# A nanobody against a MazG catalytic core domain protein

The target is an NTP pyrophosphohydrolase MazG putative catalytic core domain-containing protein from unclassified Planctomycetota.

Target sequence: MPETITRLEYEKFLSLAPTNLLEQVGDRLSAIADELPEGSADLDILLTMLLMLGKEYQLRQIEPLWRKARRFTIRNSDTFKQIGKIAACIGAGFILGASMDD

Starting nanobody, numbered sequentially along its chain: QVQLVESGGGLVQAGGSLKVSCAASGRSFIQYNMAWFRQAPGKEREFVSGITVFGSTQYADSVKGRFTISRDNTKNTVSLQMDSLKPEDTAVYYCAALNIVKYLLVDESLYLYWGQGTQVTVSS

Structure prediction before any mutation:
Amino acid sequence: MPETITRLEYEKFLSLAPTNLLEQVGDRLSAIADELPEGSADLDILLTMLLMLGKEYQLRQIEPLWRKARRFTIRNSDTFKQIGKIAACIGAGFILGASMDD
Amino acid sequence: QVQLVESGGGLVQAGGSLKVSCAASGRSFIQYNMAWFRQAPGKEREFVSGITVFGSTQYADSVKGRFTISRDNTKNTVSLQMDSLKPEDTAVYYCAALNIVKYLLVDESLYLYWGQGTQVTVSS
Repeated sequence: MPETITRLEYEKFLSLAPTNLLEQVGDRLSAIADELPEGSADLDILLTMLLMLGKEYQLRQIEPLWRKARRFTIRNSDTFKQIGKIAACIGAGFILGASMDD
Repeated sequence: QVQLVESGGGLVQAGGSLKVSCAASGRSFIQYNMAWFRQAPGKEREFVSGITVFGSTQYADSVKGRFTISRDNTKNTVSLQMDSLKPEDTAVYYCAALNIVKYLLVDESLYLYWGQGTQVTVSS
């Protein structure tokens, strides 16, 4: 079975990770996508992850100050550990699981 | 590897209109922001227009109000509608692709994939 991350873990990562880490993860996801067969289910999952990340990244380029402030207020040592874990998993090639949405 | 192929170039009179298109193949289009660059004889290549995967657009000052960039993610194409053309718009127009997580669309050094170009000639 391929190693996977959950959608909730990925969404939390996107909302809280530093913007430069989003860039690094996006580069990694793009590299993985370039290795995957056209039309494969794993490529579809990867492209979904990239779209989710790209949407957050684009919003951050124009975000109001309150959104930036809220992100910094929510961050703590536990969320930094979770952010780091997800970045490492993606660096190792883990993608979203094909689990039930519920 | 993504392959980019431009089309739609040609000869047009000043004040006329022309649409150039770029088709992407080999990889899914939705992982790239797209742009048009142009190079006139004896000049450096310059940014013309760019569009993100989500539809945000950017234009060089010299073409604002005259050129419109668009993309169709289902057909894997990006297009540039050029209205009110001037002789100084004469150039080879290049389509280029940029990773979705690069925001600075004007920086040509960030673009990894380039088309071969299509000639646009505007006569007076």

All structures and binding changes here are computed predictions, not measurements.

## 1. Position 54

Valine in place of the binder's Phe54 is predicted to be damaging. The CDR2 ring lies against target Leu51, Gly54, Lys55 and Gln58, and the mutant cannot be placed reliably. Valine is probably too small to cover this stretch of helix.

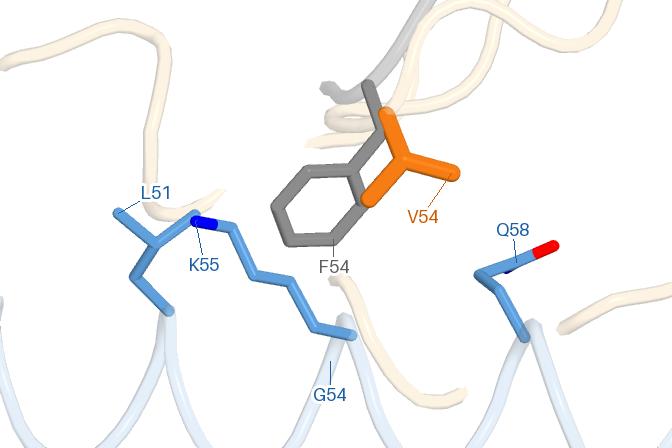
Valine in place of Phe54 near Leu51, Gly54, Lys55 and Gln58, with the old side chain gray, the new orange and target residues blue. Each close-up shows one of several predicted models, with close polar atoms joined by dashes; the text counts only contacts that most of the models share.

## 2. Positions 28, 52, 99 and 102

Aspartate in place of Ser28, leucine in place of Thr52, tyrosine in place of Asn99 and valine in place of Lys102 are expected to hurt badly. No dependable pose emerges. Among several possible causes, valine cannot reproduce lysine's salt bridge to target Asp27.

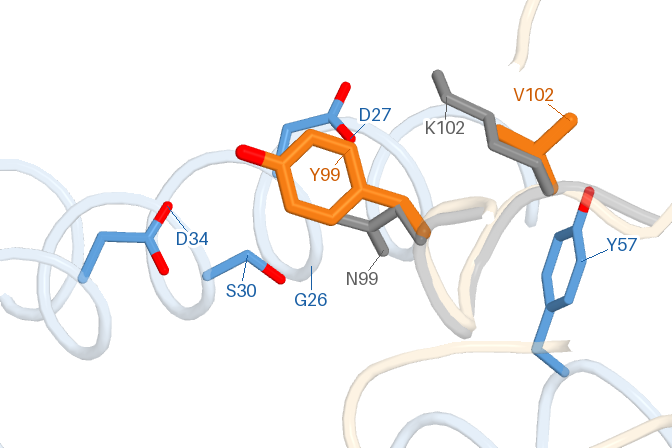
Tyr99 and Val102, overlaid on the earlier pose, near target Asp27, Ser30 and Tyr57.

## 3. Position 31

With valine in place of Gln31, the mutant outperforms in silico and becomes the baseline. Glutamine in this CDR1 position touches only target Leu47, whereas valine also meets Leu50 and Leu51. A compact hydrocarbon plausibly suits these leucines better than a polar amide. Other contacts shift too: binder Arg27 gains target Glu38 and Leu47, while binder Phe54 leaves Leu51.

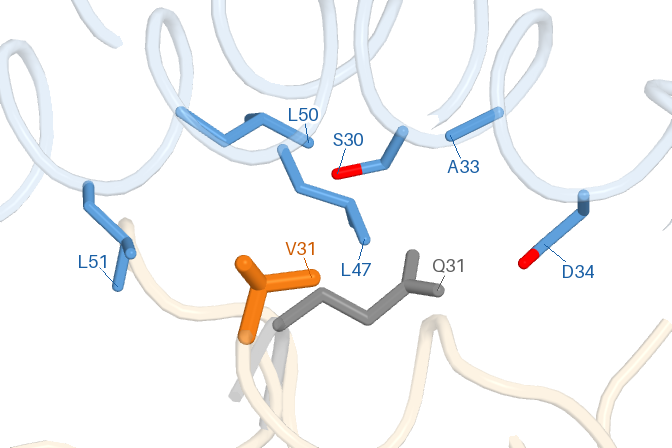
Valine in place of Gln31 beside target Leu47, Leu50 and Leu51.

## 4. Positions 52 and 102

Isoleucine in place of Thr52 and arginine in place of Lys102 are predicted to be advantageous, and both join the baseline. Threonine has by now no stable contact, and isoleucine only grazes target Gln58. In CDR3, arginine keeps the salt bridge to target Asp27. Its guanidinium may pair better with the carboxylate, but the contacts do not show which edit matters.

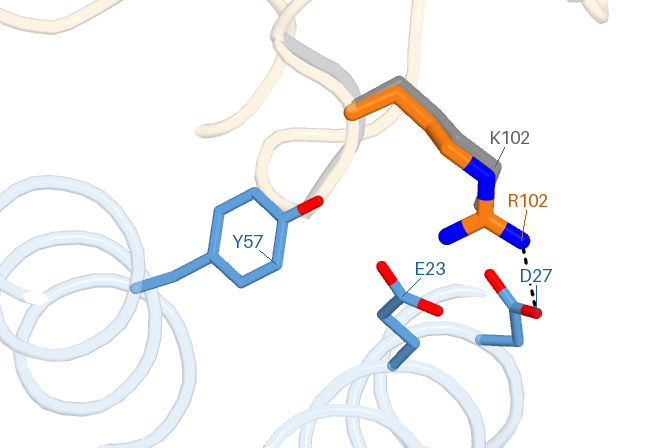
Arginine in place of Lys102 near target Glu23, Asp27 and Tyr57.

## 5. Positions 26, 27, 54 and 101

This mutant has arginine in place of Gly26, asparagine in place of Arg27, threonine in place of Phe54 and isoleucine in place of Val101, and it underperforms severely in silico. Asn27 gives up the salt bridge to target Asp44, and Thr54 makes no lasting contact. Ile101 retains target Leu53 but loses the backbone hydrogen bond to Tyr57. Any of these losses could contribute.

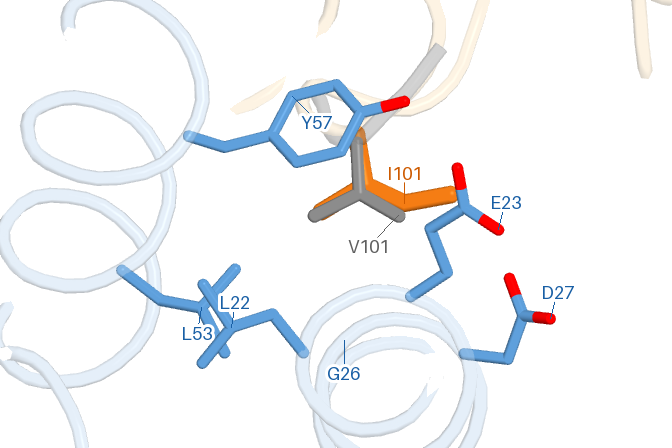
Isoleucine in place of Val101 near target Glu23, Leu53 and Tyr57.

## 6. Position 26

Methionine in place of the binder's Gly26 is expected to hurt. Glycine skims target Glu38 and methionine merely skims Asp34, while neighbouring binder Arg27 loses its backbone hydrogen bond to Glu38. Glycine's flexibility may help the loop present that arginine.

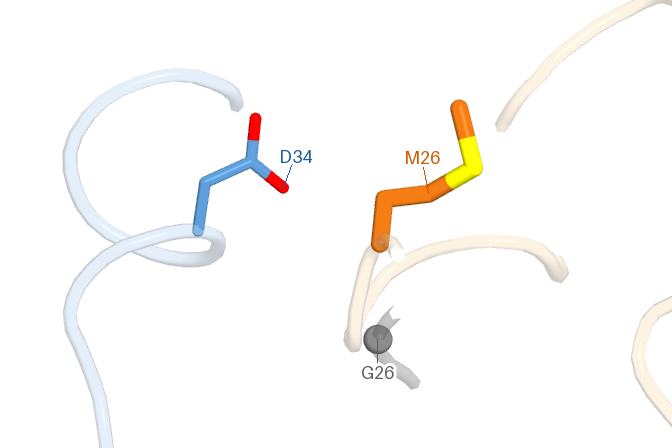
Methionine in place of Gly26 near target Asp34, with the old binder overlaid on the new pose.

## 7. Positions 27 and 54

A large predicted loss follows from lysine in place of both Arg27 and Phe54. The mutant's placement is uncertain. Lysine keeps the charge at 27 but may not engage target Glu38, Asp44 and Leu47 as arginine does. At 54 it trades a ring for a positive charge beside target Lys55.

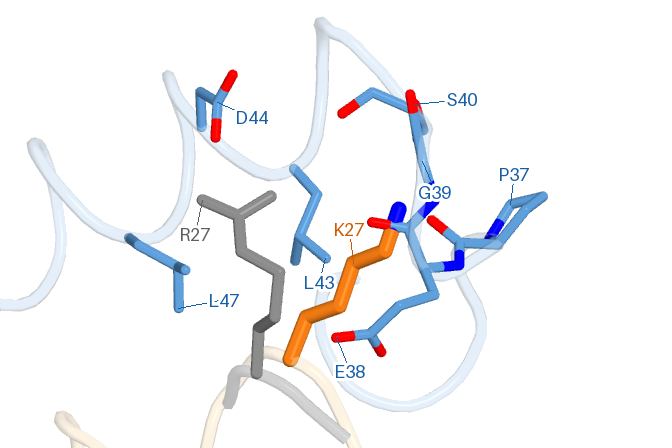
Lysine in place of Arg27, overlaid on the earlier pose, near target Glu38, Asp44 and Leu47.

## 8. Position 101

Phenylalanine in place of Val101 underperforms in silico. The ring keeps valine's contacts and adds packing against target Asp27 and Tyr57. However, binder Arg27 loses target Asp44 and Leu47, and binder Ile30 also leaves Leu47. The extra bulk seems to shift the nanobody at CDR1's expense.

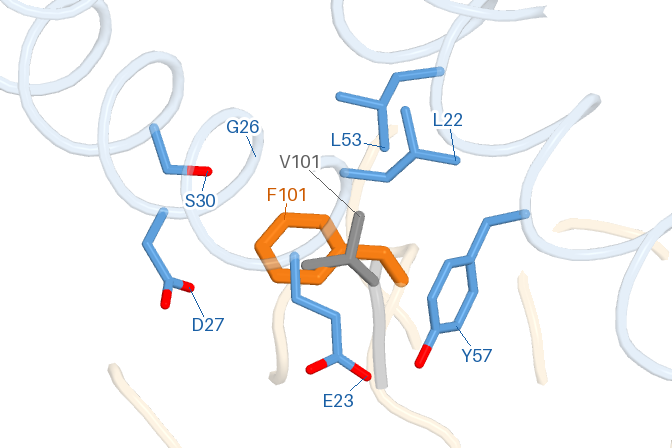
Phenylalanine in place of Val101 near target Glu23, Asp27, Leu53 and Tyr57.

## 9. Positions 27 and 103

Glycine in place of Arg27 and phenylalanine in place of Tyr103 are predicted to be highly damaging. No trustworthy complex results. Losing the whole side chain that reaches target Asp44 and Leu47 seems a likelier cause than losing a hydroxyl from the ring beside target Gln61, although the edits are not separated.

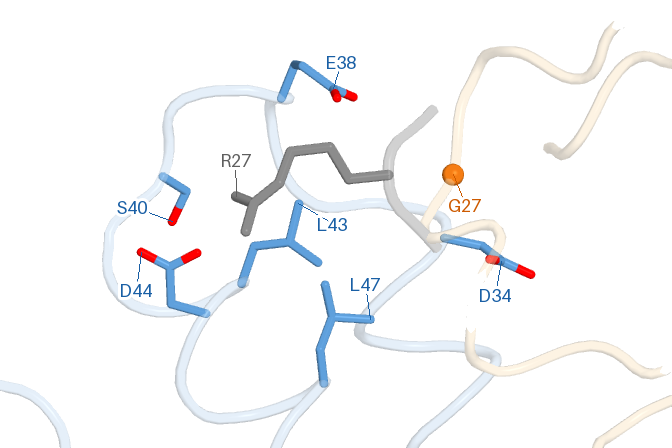
Glycine in place of Arg27, overlaid on the earlier pose, near target Glu38, Asp44 and Leu47.

## 10. Positions 100, 102, 103 and 113

Leucine in place of Ile100, tyrosine in place of Arg102, glutamine in place of Tyr103 and lysine in place of Tyr113 are together expected to hurt. Leu100 loses target Leu51, Tyr102 replaces the salt bridge to target Asp27 with a hydrogen bond, and Gln103 moves from target Gln61 to Tyr57. A new salt bridge from Lys113 to target Asp34 apparently does not compensate.

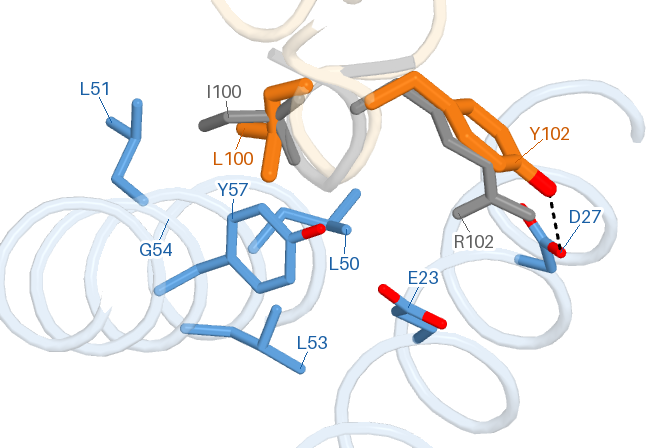
Leu100 and Tyr102 near target Asp27, Leu50, Leu51 and Gly54.

## 11. Positions 54 and 101

Combining leucine in place of Phe54 with phenylalanine in place of Val101 is predicted to be very damaging. Leucine only brushes target Gln58, and Phe101 now lacks the backbone hydrogen bond to target Tyr57. Binder Arg27 switches its salt bridge from target Asp44 to Asp34. The drop exceeds that for Phe101 alone, suggesting that leucine substitutes poorly for the ring.

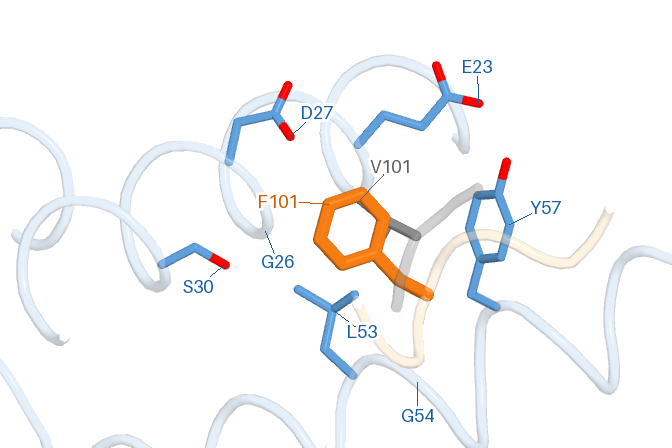
Phenylalanine in place of Val101 near target Gly26, Asp27, Leu53 and Tyr57.

## 12. Positions 28 and 31

With tyrosine in place of Ser28 and lysine in place of Val31, the mutant underperforms heavily in silico. Its position on the target is unresolved. Lysine would bring a charge against the target's leucines, and tyrosine may be too large to keep serine's hydrogen bond to target Asp34.

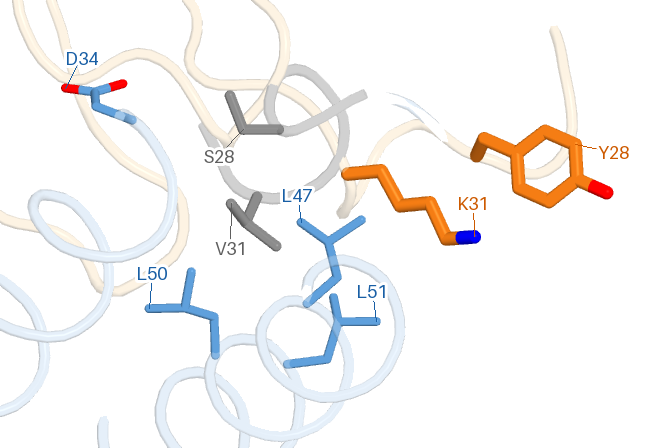
Tyr28 and Lys31 with target Asp34, Leu47, Leu50 and Leu51.

## 13. Positions 32, 54, 102 and 103

Tryptophan in place of Tyr32, threonine in place of Phe54, methionine in place of Arg102 and arginine in place of Tyr103 are expected to hurt greatly. No credible pose is found. The edits remove a hydroxyl that bonds to target Asp34, the CDR2 ring and the charge facing target Asp27, so no single cause stands out.

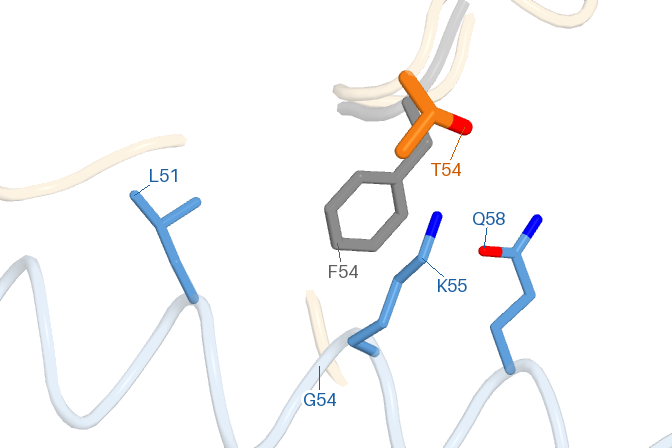
Threonine in place of Phe54, overlaid on the earlier pose, near target Gly54, Lys55 and Gln58.

## 14. Position 104

Aspartate in place of Leu104 is predicted to be tolerated, though it is not kept. Neither side chain contacts the target consistently, which probably explains why so different a residue changes so little.

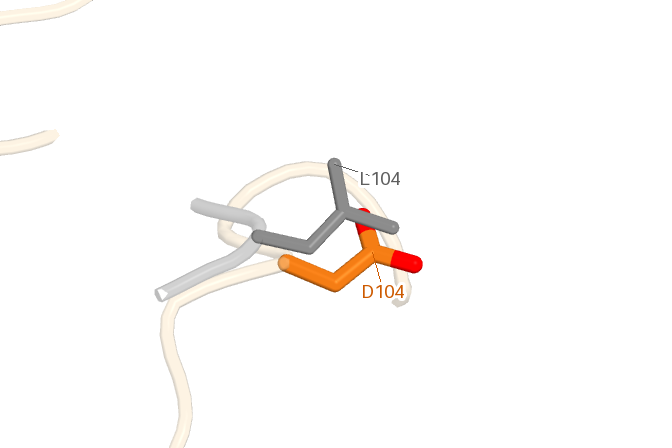
Aspartate in place of Leu104, with no target residue close enough to draw.

## 15. Position 56

Asparagine in place of Ser56 performs about like the baseline in silico and is not adopted. Its longer side chain forms a hydrogen bond to target Gln58 that serine no longer makes. Such a bond may gain little over bonding to water.

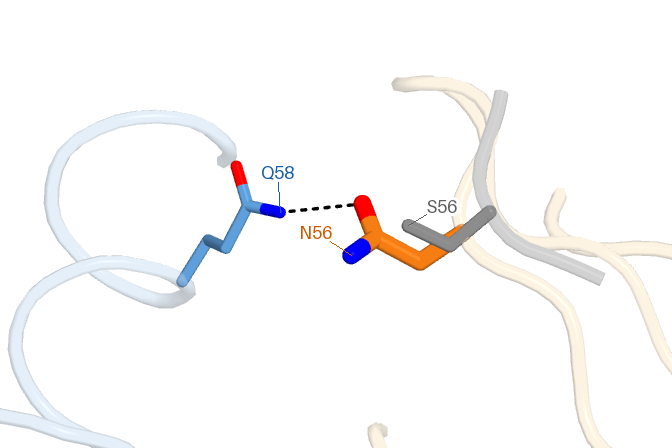
Asparagine in place of Ser56 beside target Gln58.

## 16. Positions 28, 56, 99 and 103

Threonine in place of Ser28, asparagine in place of Ser56, glycine in place of Asn99 and leucine in place of Tyr103 are expected to help, and this mutant becomes the baseline. Thr28 keeps the hydrogen bond to target Asp34 and adds packing on Ala33, plausibly through its methyl group. Leu103 touches target Tyr57 as well as Gln61. Asn56 again bonds to target Gln58, while Gly99 gives up a hydrogen bond to target Ser30. The added nonpolar contact may explain the gain, but no one edit can claim it.

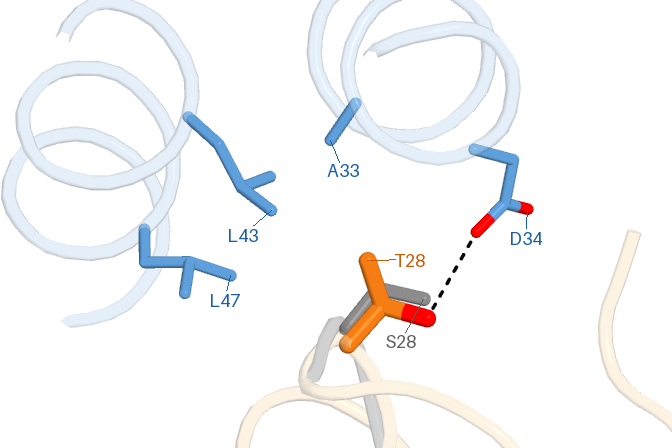
Threonine in place of Ser28 near target Ala33 and Asp34.

## 17. Positions 31 and 100

Methionine in place of Val31 and leucine in place of Ile100 are predicted to be severely damaging. Methionine spreads toward target Ser30 and Ala33, and both new residues lose target Leu51. Side chains branched close to the backbone may fit this patch better.

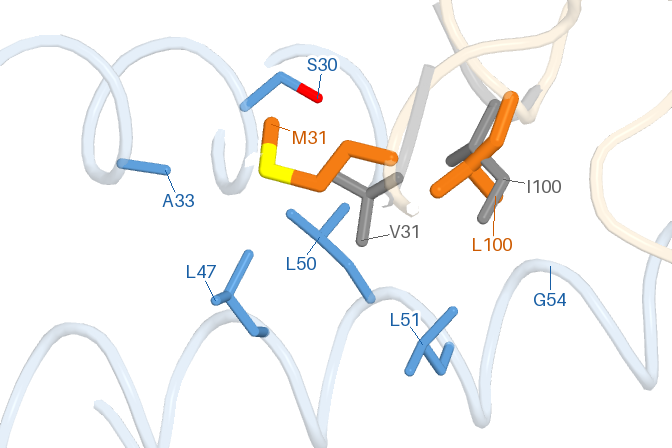
Met31 and Leu100 near target Leu47, Leu50 and Leu51.

## 18. Position 31

Isoleucine in place of Val31 is predicted to be tolerated, and the baseline keeps valine. Isoleucine preserves the packing on target Leu47, Leu50 and Leu51, probably because it shares valine's branching. An added contact with target Ser30 brings no clear benefit.

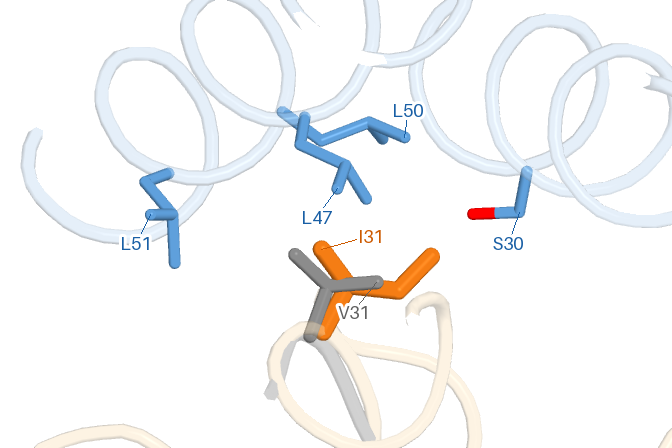
Isoleucine in place of Val31 near target Ser30, Leu47, Leu50 and Leu51.

## 19. Positions 31, 100, 102 and 103

Arginine in place of Val31, phenylalanine in place of Ile100, lysine in place of Arg102 and valine in place of Leu103 underperform markedly in silico. The binding mode is uncertain. A charge and a bulky ring directed at the target's leucines are plausible causes, though neither is isolated.

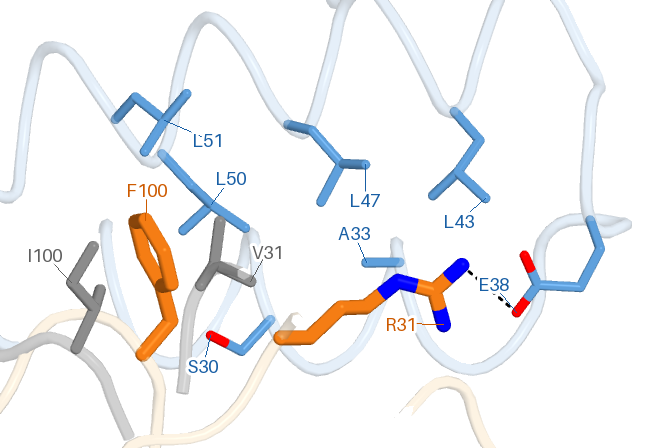
Arg31 and Phe100 near target Leu47, Leu50 and Leu51.

## What the target wants from a binder

Mutant 16 is the best design, carrying Thr28, Val31, Ile52, Asn56, Gly99, Arg102 and Leu103. It is predicted to bind far better than the start, with moderate confidence in the modelled interface.

Final sequence: QVQLVESGGGLVQAGGSLKVSCAASGRTFIVYNMAWFRQAPGKEREFVSGIIVFGNTQYADSVKGRFTISRDNTKNTVSLQMDSLKPEDTAVYYCAALGIVRLLLVDESLYLYWGQGTQVTVSS

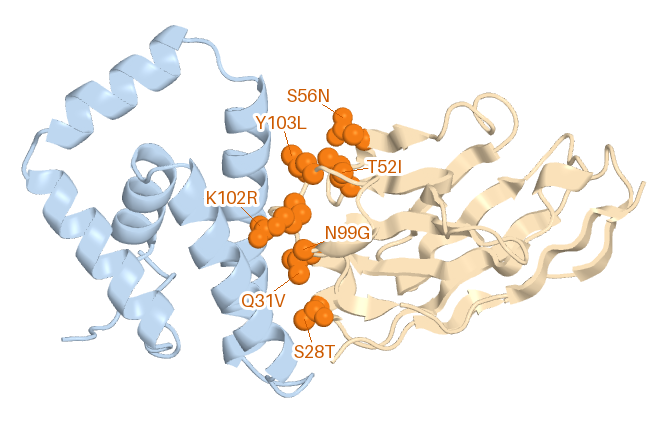
The final complex, with the target pale blue, the binder pale orange and side chains that differ from the start as orange spheres.

The predictions favor branched hydrophobic residues against the target's Leu47, Leu50 and Leu51 patch: valine or isoleucine at binder position 31 and isoleucine at 100. They also favor phenylalanine at 54 over target Gly54, Lys55 and Gln58, and a compact valine at 101, whose backbone bonds to target Tyr57. Leucine at 103 fits alongside.

Around this core, the target's acids call for complementary partners. Binder Arg27 serves Glu38 and Asp44, a positive residue at 102 serves Asp27, and binder Thr28, Tyr32 and Tyr113 hydrogen-bond to Asp34. Several of these preferences rest on combined edits.

The predictions argue against charge at 31, a smaller residue at 54, extra bulk at 101, and replacing the binder's Gly26 or Arg27. An added contact does not by itself improve predicted binding, especially when it displaces others.